# Minibinder design against an FHA domain-containing protein from Chloroflexota

Target sequence: MSEDNMTNQSDRPTELYDPNVHGAGARGGRRKTEVLEPKGPRIIAMLVGVEGAPGVAGHIFRLSTVAGTSIGRDYENDIVLDEPAVSGQHAKVKLDEVEKGRLQFFIQDLASENGTVVNGQKIIKHYLTENDRITLGRATLVFKIIDDTPGA

Starting binder (75 residues): SRREELKKFLENFFKFMAGVYGDPEEFKEYSDNIAVHGLNIFRVLNGEKPVKTEEEKKKLLEENKEVIEEALKAQ

Co-folded model of the target and the binder:
Amino acid sequence: MSEDNMTNQSDRPTELYDPNVHGAGARGGRRKTEVLEPKGPRIIAMLVGVEGAPGVAGHIFRLSTVAGTSIGRDYENDIVLDEPAVSGQHAKVKLDEVEKGRLQFFIQDLASENGTVVNGQKIIKHYLTENDRITLGRATLVFKIIDDTPGA
Amino acid sequence: SRREELKKFLENFFKFMAGVYGDPEEFKEYSDNIAVHGLNIFRVLNGEKPVKTEEEKKKLLEENKEVIEEALKAQ
């Protein structure tokens, strides 16, 4: 995956690119024909279920890099956690441009009844780092991010 | 069993990653790296630390070669 700003900054999150600008797939796998668009790194972000809601253990929830990803008990959420301590519309994960050319996911609590806990701390808004453990009601998820940029 | 749990997780993870890549040749090109990510996620889910060095990654791939191949065939 082409670069974009992934550097060895000690406590900074992995730099991401907008997948809507970068067409998925086929061109990244071919090396014969000139690439039509310059590409940044290919970043794949997900929440992986640990426990605490039916069907959540080991389940992989892809995070949107464009529209945000809603989390809650209600079925209209992008990630549905069928657990009574989870609010109907509990939290939202979005990709934010924190500096020019540097993107970082954050999770934001949507005034939930039981709050959103990241690494043991209740938060209102928290910028995510790989392996962050997120608890919503009794459900626990882990934030994972994969940078498959060539040379990264 | 732990092996069956890992196989099931890797099947789901590879299906997820194959959907991300879309192109089977691109997925195949990065399959070792993808497998290492899947194995590390499984370790973290089970309270273990991810392996980081290239030597550790190669060892992890070899130790789990059969399960990885089985999970890839389930695609």

All structures here are computer models, and all effects on binding are predicted from them rather than measured.

## 1. F16M and H37K

The F16M/H37K variant shows a large loss of predicted affinity. In the starting design, F16 on helix 1 lies against target I44, M46, I60 and R62, and H37 on helix 2 rests on target I146. The variant cannot be placed reliably, so this step cannot separate the two substitutions. Neither is kept.

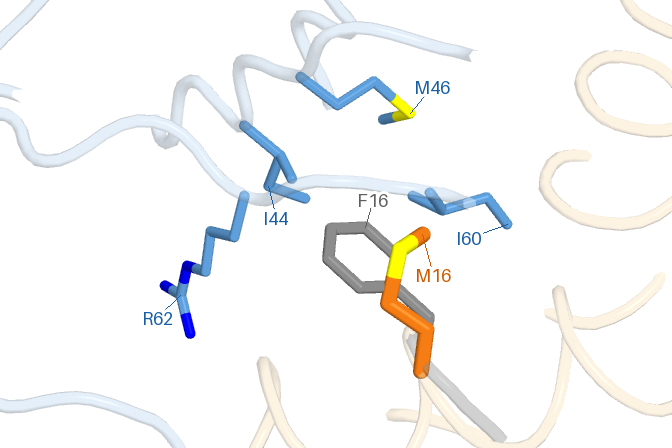
F16M overlaid on the earlier pose by target I44, M46, I60 and R62, with the old side chain gray, the new one orange and target residues blue. The close-ups each come from a single predicted structure, whose polar contacts are dashed; only those that persist from model to model count as bonds in the text.

## 2. L45Y

The L45Y variant's predicted affinity falls sharply. L45, on helix 2, meets target V48 and V50, whereas the tyrosine variant has no dependable pose. A rigid ring with a polar tip may fit these small nonpolar side chains poorly. L45 stays.

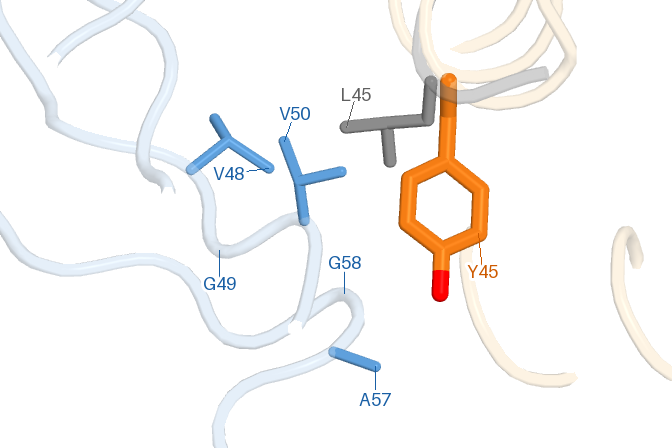
L45Y overlaid on the earlier pose, near target V48 and V50.

## 3. I41Y

Following I41Y, the complex is predicted to be much less stable. I41, a turn earlier on helix 2, sits against the target's strands at V48 and K144. With tyrosine, the binder's placement becomes uncertain, possibly because the ring needs more room than this site offers. I41 stays.

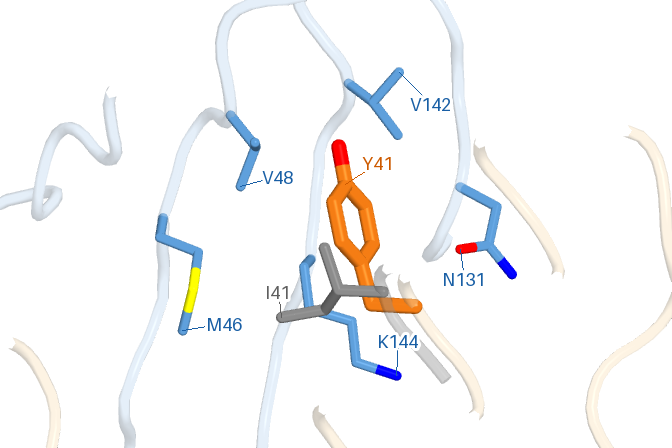
I41Y beside target M46, V48 and K144.

## 4. N12R and N33R

Against the working design, N12R with N33R is predicted to make a better binder. On helix 1, N12 only grazes target I60, while R12 lies along target G58 and hydrogen-bonds to its backbone. On helix 2, N33 has no lasting partner, while R33 forms a salt bridge with target D148. The pose shifts as well. Arginine's reach plausibly helps at both sites, though neither substitution is tested alone. Both enter the working design.

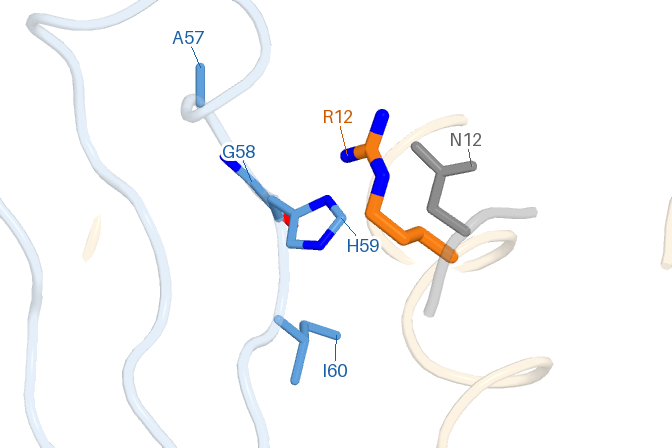
N12R beside target G58, H59 and I60.

## 5. H37K

H37K on its own probably impairs binding severely. Lysine still touches target I146, as histidine does, and binder Y21 gains contact with target R42, so the contacts do not explain the loss. The result suggests that H37K could have been enough to cause the drop in step 1. H37 stays.

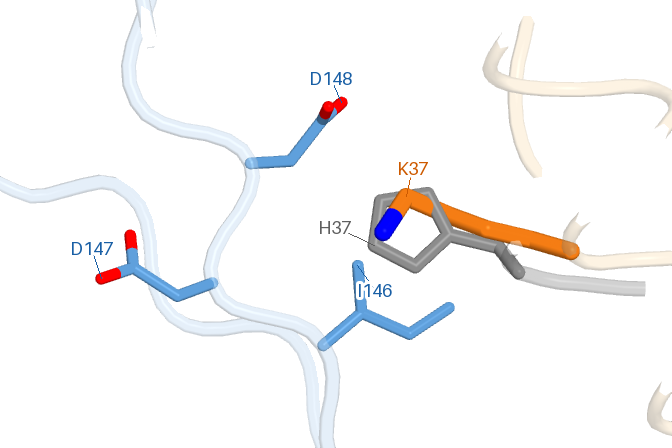
H37K near target I146, D147 and D148.

## 6. F13Y

When introduced into this binder, F13Y is predicted to weaken binding greatly. F13, on helix 1, spans target M46, I60 and I146, but tyrosine retains only I60. The added hydroxyl is likely hard to accommodate among these nonpolar side chains. F13 stays.

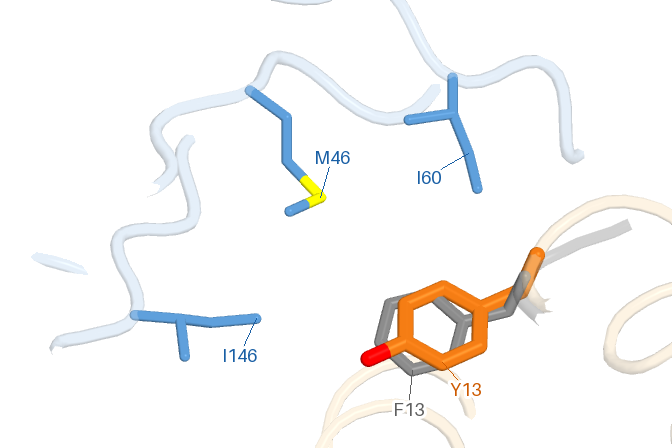
F13Y with target M46, I60 and I146.

## 7. Y30N

The Y30N variant has about the same predicted affinity as the working design. Y30, on helix 2, just brushes target P150, and asparagine finds no steady partner. Binder R33 and H37 pick up hydrogen bonds to target D148, with no clear net benefit. The ring seems dispensable here, but Y30N is not adopted.

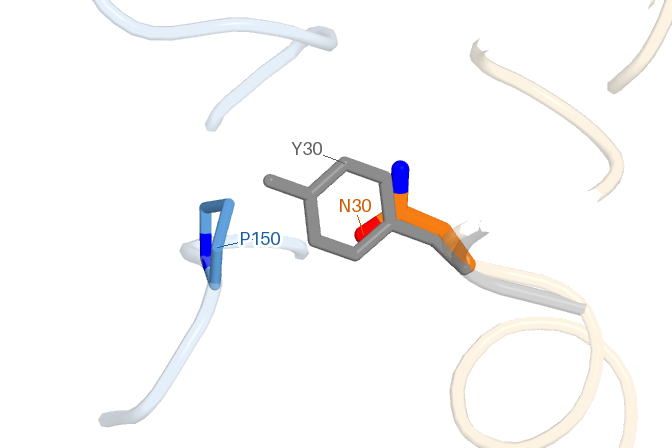
Y30N near target P150, with the old binder overlaid on the new pose.

## 8. V44E

The V44E variant's predicted affinity rises substantially. V44, on helix 2, touches target N131 and makes a backbone hydrogen bond with target R133. Glutamate instead hydrogen-bonds to N131 and forms a salt bridge with target K144. These polar partners apparently outweigh the like charge of nearby target E130.

The pose also shifts. Binder H37 engages target D148 and binder I41 moves onto target M46, while I41 and L45 leave target V48 and R12 loses its bond to target G58. V44E is carried forward.

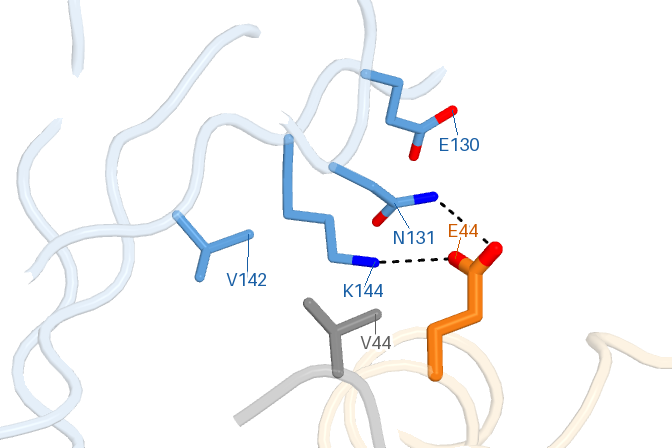
V44E among target E130, N131 and K144.

## 9. E26Y and R33Y

Following E26Y and R33Y, the modelled complex is far less stable. Both sit on helix 2, where E26 forms a salt bridge with target R42 and R33 forms one with target D148. Y26 leans on target K39 instead, and Y33 hydrogen-bonds to D148 and touches target P150. As the pose shifts, binder Y21 lets go of D148. Losing the charge pairs is a likely cause, though their shares are unknown. Neither substitution is kept.

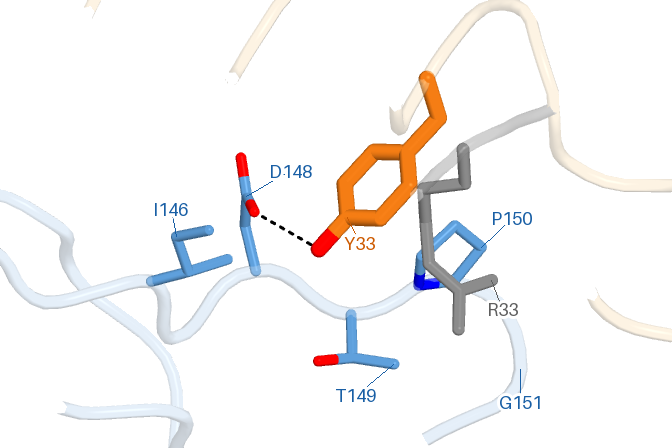
R33Y beside target D148 and P150.

## 10. F9V

Against the working design, F9V is predicted to leave a much poorer binder. F9, on helix 1, rests on target I60, which valine seems too short to reach. The pose shifts, taking binder H37 off target D148 and moving binder I41 from target M46 to V48. A new salt bridge from binder E44 to target R133 does not make up the difference. F9 stays.

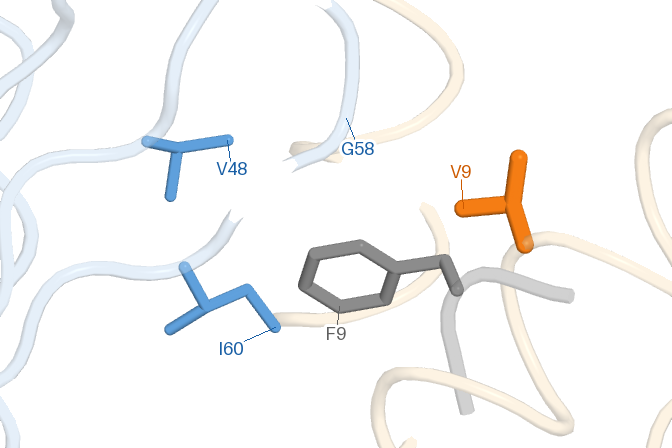
F9V near target V48, G58 and I60.

## 11. S31A

S31A probably makes little difference to binding. Neither serine nor alanine at this helix 2 position makes lasting contact with the target, which fits the neutral result. The working design keeps S31.

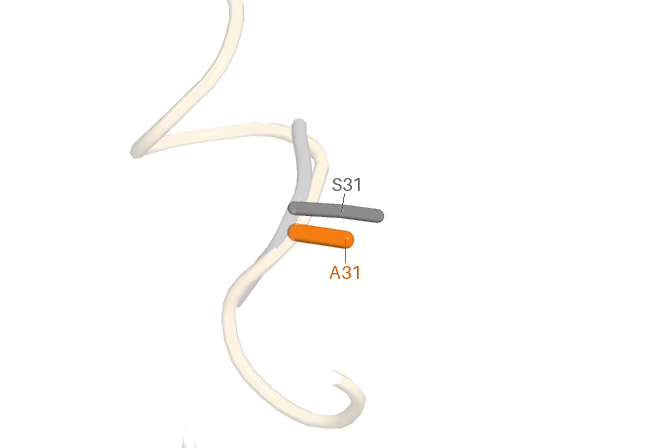
S31A, with no target residue close enough to be drawn.

## 12. F16V

When introduced into this binder, F16V is expected to impair binding heavily. F16 covers target I44, M46, I60 and R62, whereas V16 ends up against target K144 and I146 in a different pose. Valine is short, branches close to the backbone and is less suited to helices, so it may be unable to fill the original site. It is not kept.

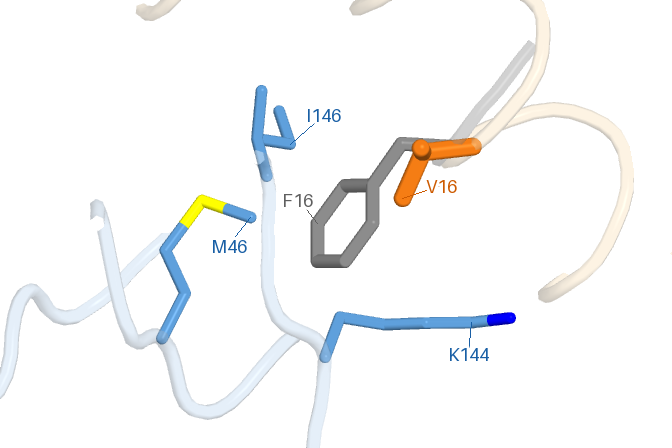
F16V near target M46, K144 and I146, with the old binder overlaid on the new pose.

## 13. R12F and Y21E

The R12F/Y21E variant suffers a large drop in predicted affinity. On helix 1, R12 lies along target G58, and Y21 both contacts and hydrogen-bonds to target R42 and D148. No reliable pose emerges for the variant. Phenylalanine lacks arginine's hydrogen-bond donors and glutamate could repel D148, but the two effects cannot be separated. Both substitutions are dropped.

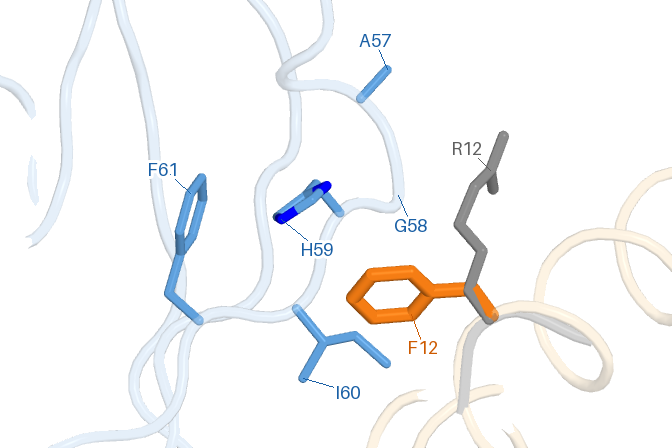
R12F overlaid on the earlier pose, near target G58, H59 and I60.

## 14. F16M

With F16M alone, predicted affinity increases. Methionine keeps the contacts with target I44, M46 and R62 but gives up I60. Binder R12 now touches I60 and regains its hydrogen bond to the target G58 backbone, and binder F13 gains contact with target I146.

Longer than valine and more flexible than phenylalanine, methionine may fill the site while letting its neighbours settle. This further points to H37K as the problem in step 1, although the surrounding design has changed. F16M joins the working design.

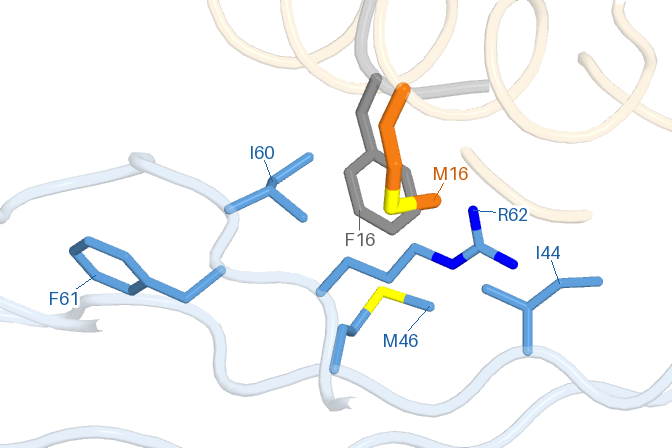
F16M against target I44, M46, I60 and R62.

## 15. I34Y and H37Y

Following I34Y and H37Y, the complex is predicted to be less stable. On helix 2, I34 only skims target D148, while H37 lies against target I146 and D148 and hydrogen-bonds to D148 and the D147 backbone. The variant takes a different pose, with Y34 bonded to the target backbone at G58 and Y37 at I60. These new contacts seem a poorer match than the original arrangement, though neither tyrosine can be singled out. Neither is kept.

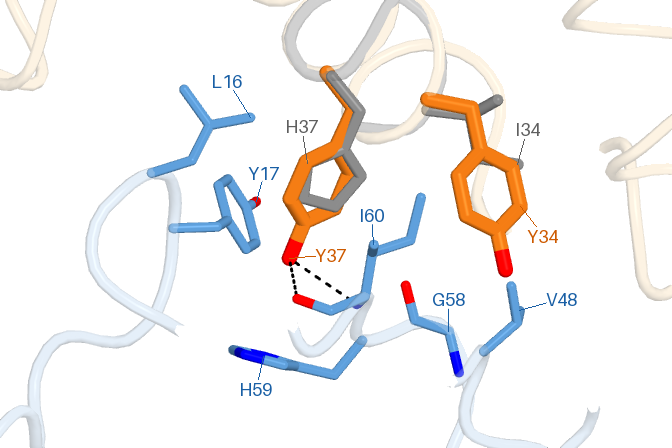
I34Y and H37Y near target G58, H59 and I60, with the old binder overlaid on the new pose.

## 16. I34T

Against the working design, I34T is predicted to give a far weaker binder. Threonine loses isoleucine's faint contact with target D148, which alone hardly explains so large an effect. The pose shifts, however, and binder Y21 and E44 lose their hydrogen bonds to target R42 and N131, respectively. I34 may help hold the binder's own helices in position, and it stays.

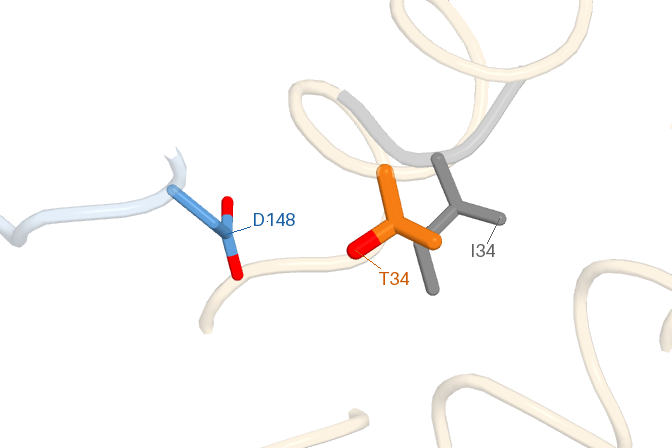
I34T near target D148.

## 17. R33K and E44L

R33K with E44L probably impairs binding severely. In the working design, R33 pairs with target D148 despite the like charge of target R42, and E44 engages target N131 and K144. The variant cannot be positioned with confidence. Lysine keeps the positive charge with fewer hydrogen-bond donors, and leucine can make neither of glutamate's polar interactions. Either could matter, and both are dropped.

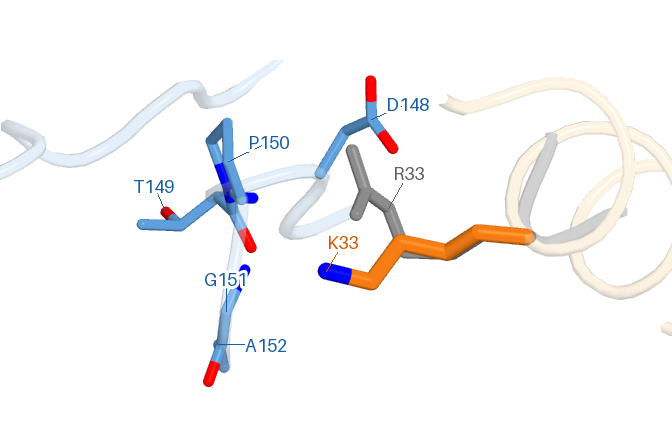
R33K overlaid on the earlier pose, near target D148, T149 and P150.

## 18. R12G and E44R

When introduced together, R12G and E44R are predicted to weaken binding greatly. Glycine loses R12's hold on target G58 and I60 and may loosen helix 1. Arginine reverses the charge that pairs E44 with target K144, and in a different pose it lies against the like-charged target R62. Both are plausible causes, and neither substitution is kept.

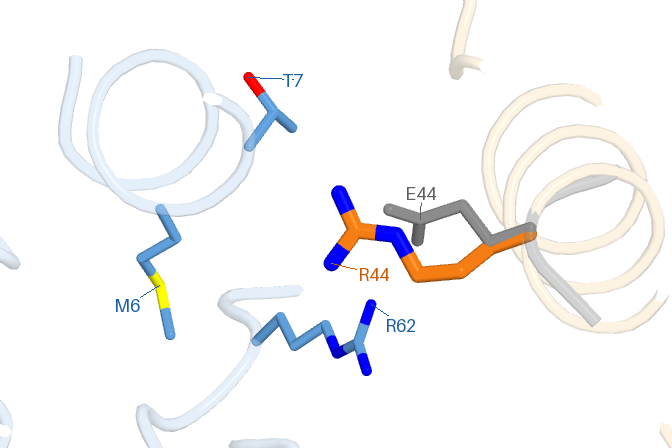
E44R near target M6, T7 and R62, with the old binder overlaid on the new pose.

## 19. Y21Q

The Y21Q variant shows a steep loss of predicted affinity. Y21 rests against and hydrogen-bonds to both target R42 and D148, whereas glutamine only grazes R42. The pose shifts, pulling binder M16 off target I44 and binder M17 off target I146 and D148. The ring's size and rigidity seem to matter beyond the ability to hydrogen-bond. Y21 stays.

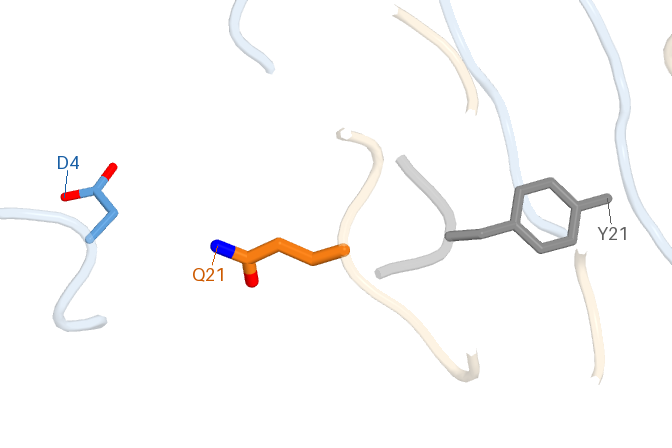
Y21Q, with target D4 drawn.

## Final design

The best design is the one from step 14, carrying N12R, F16M, N33R and V44E. It has a confidently modelled interface and is predicted to bind far better than the starting design.

Final sequence: SRREELKKFLERFFKMMAGVYGDPEEFKEYSDRIAVHGLNIFRELNGEKPVKTEEEKKKLLEENKEVIEEALKAQ

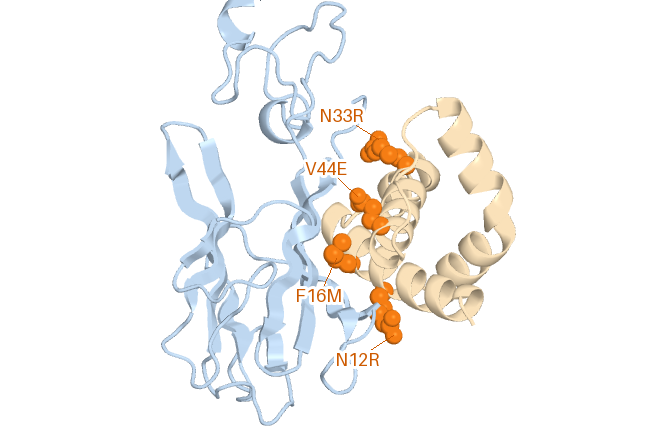
The whole final complex, with the target pale blue, the binder pale orange and side chains that differ from the start as orange spheres.

## What the target wants

The predictions favor nonpolar cover over the target's strands at I44, M46, V48, I60, V142 and I146. Binder helix 1 supplies F9, F13, M16, M17 and V20, and helix 2 adds I41 and L45. Fit appears to matter as much as hydrophobicity: position 16 does best with methionine, tolerates phenylalanine and does poorly with valine. Valine at 9 and tyrosine at 13, 41 or 45 are best avoided.

Around this patch, the predictions favor matched polar partners. The clearest is binder E44, facing target K144 and N131. Binder Y21 links target R42 and D148, and H37 lies against target I146 and D148. Glutamine at 21 and lysine at 37 are poor replacements. Binder R12 at the target G58 backbone, E26 at target R42 and R33 at target D148 also look worth keeping, though they are only tested in paired substitutions.

Binder positions 30 and 31 tolerate the changes tried, but sparse contact does not make a position free: I34 hardly meets the target, yet threonine there is strongly disfavored.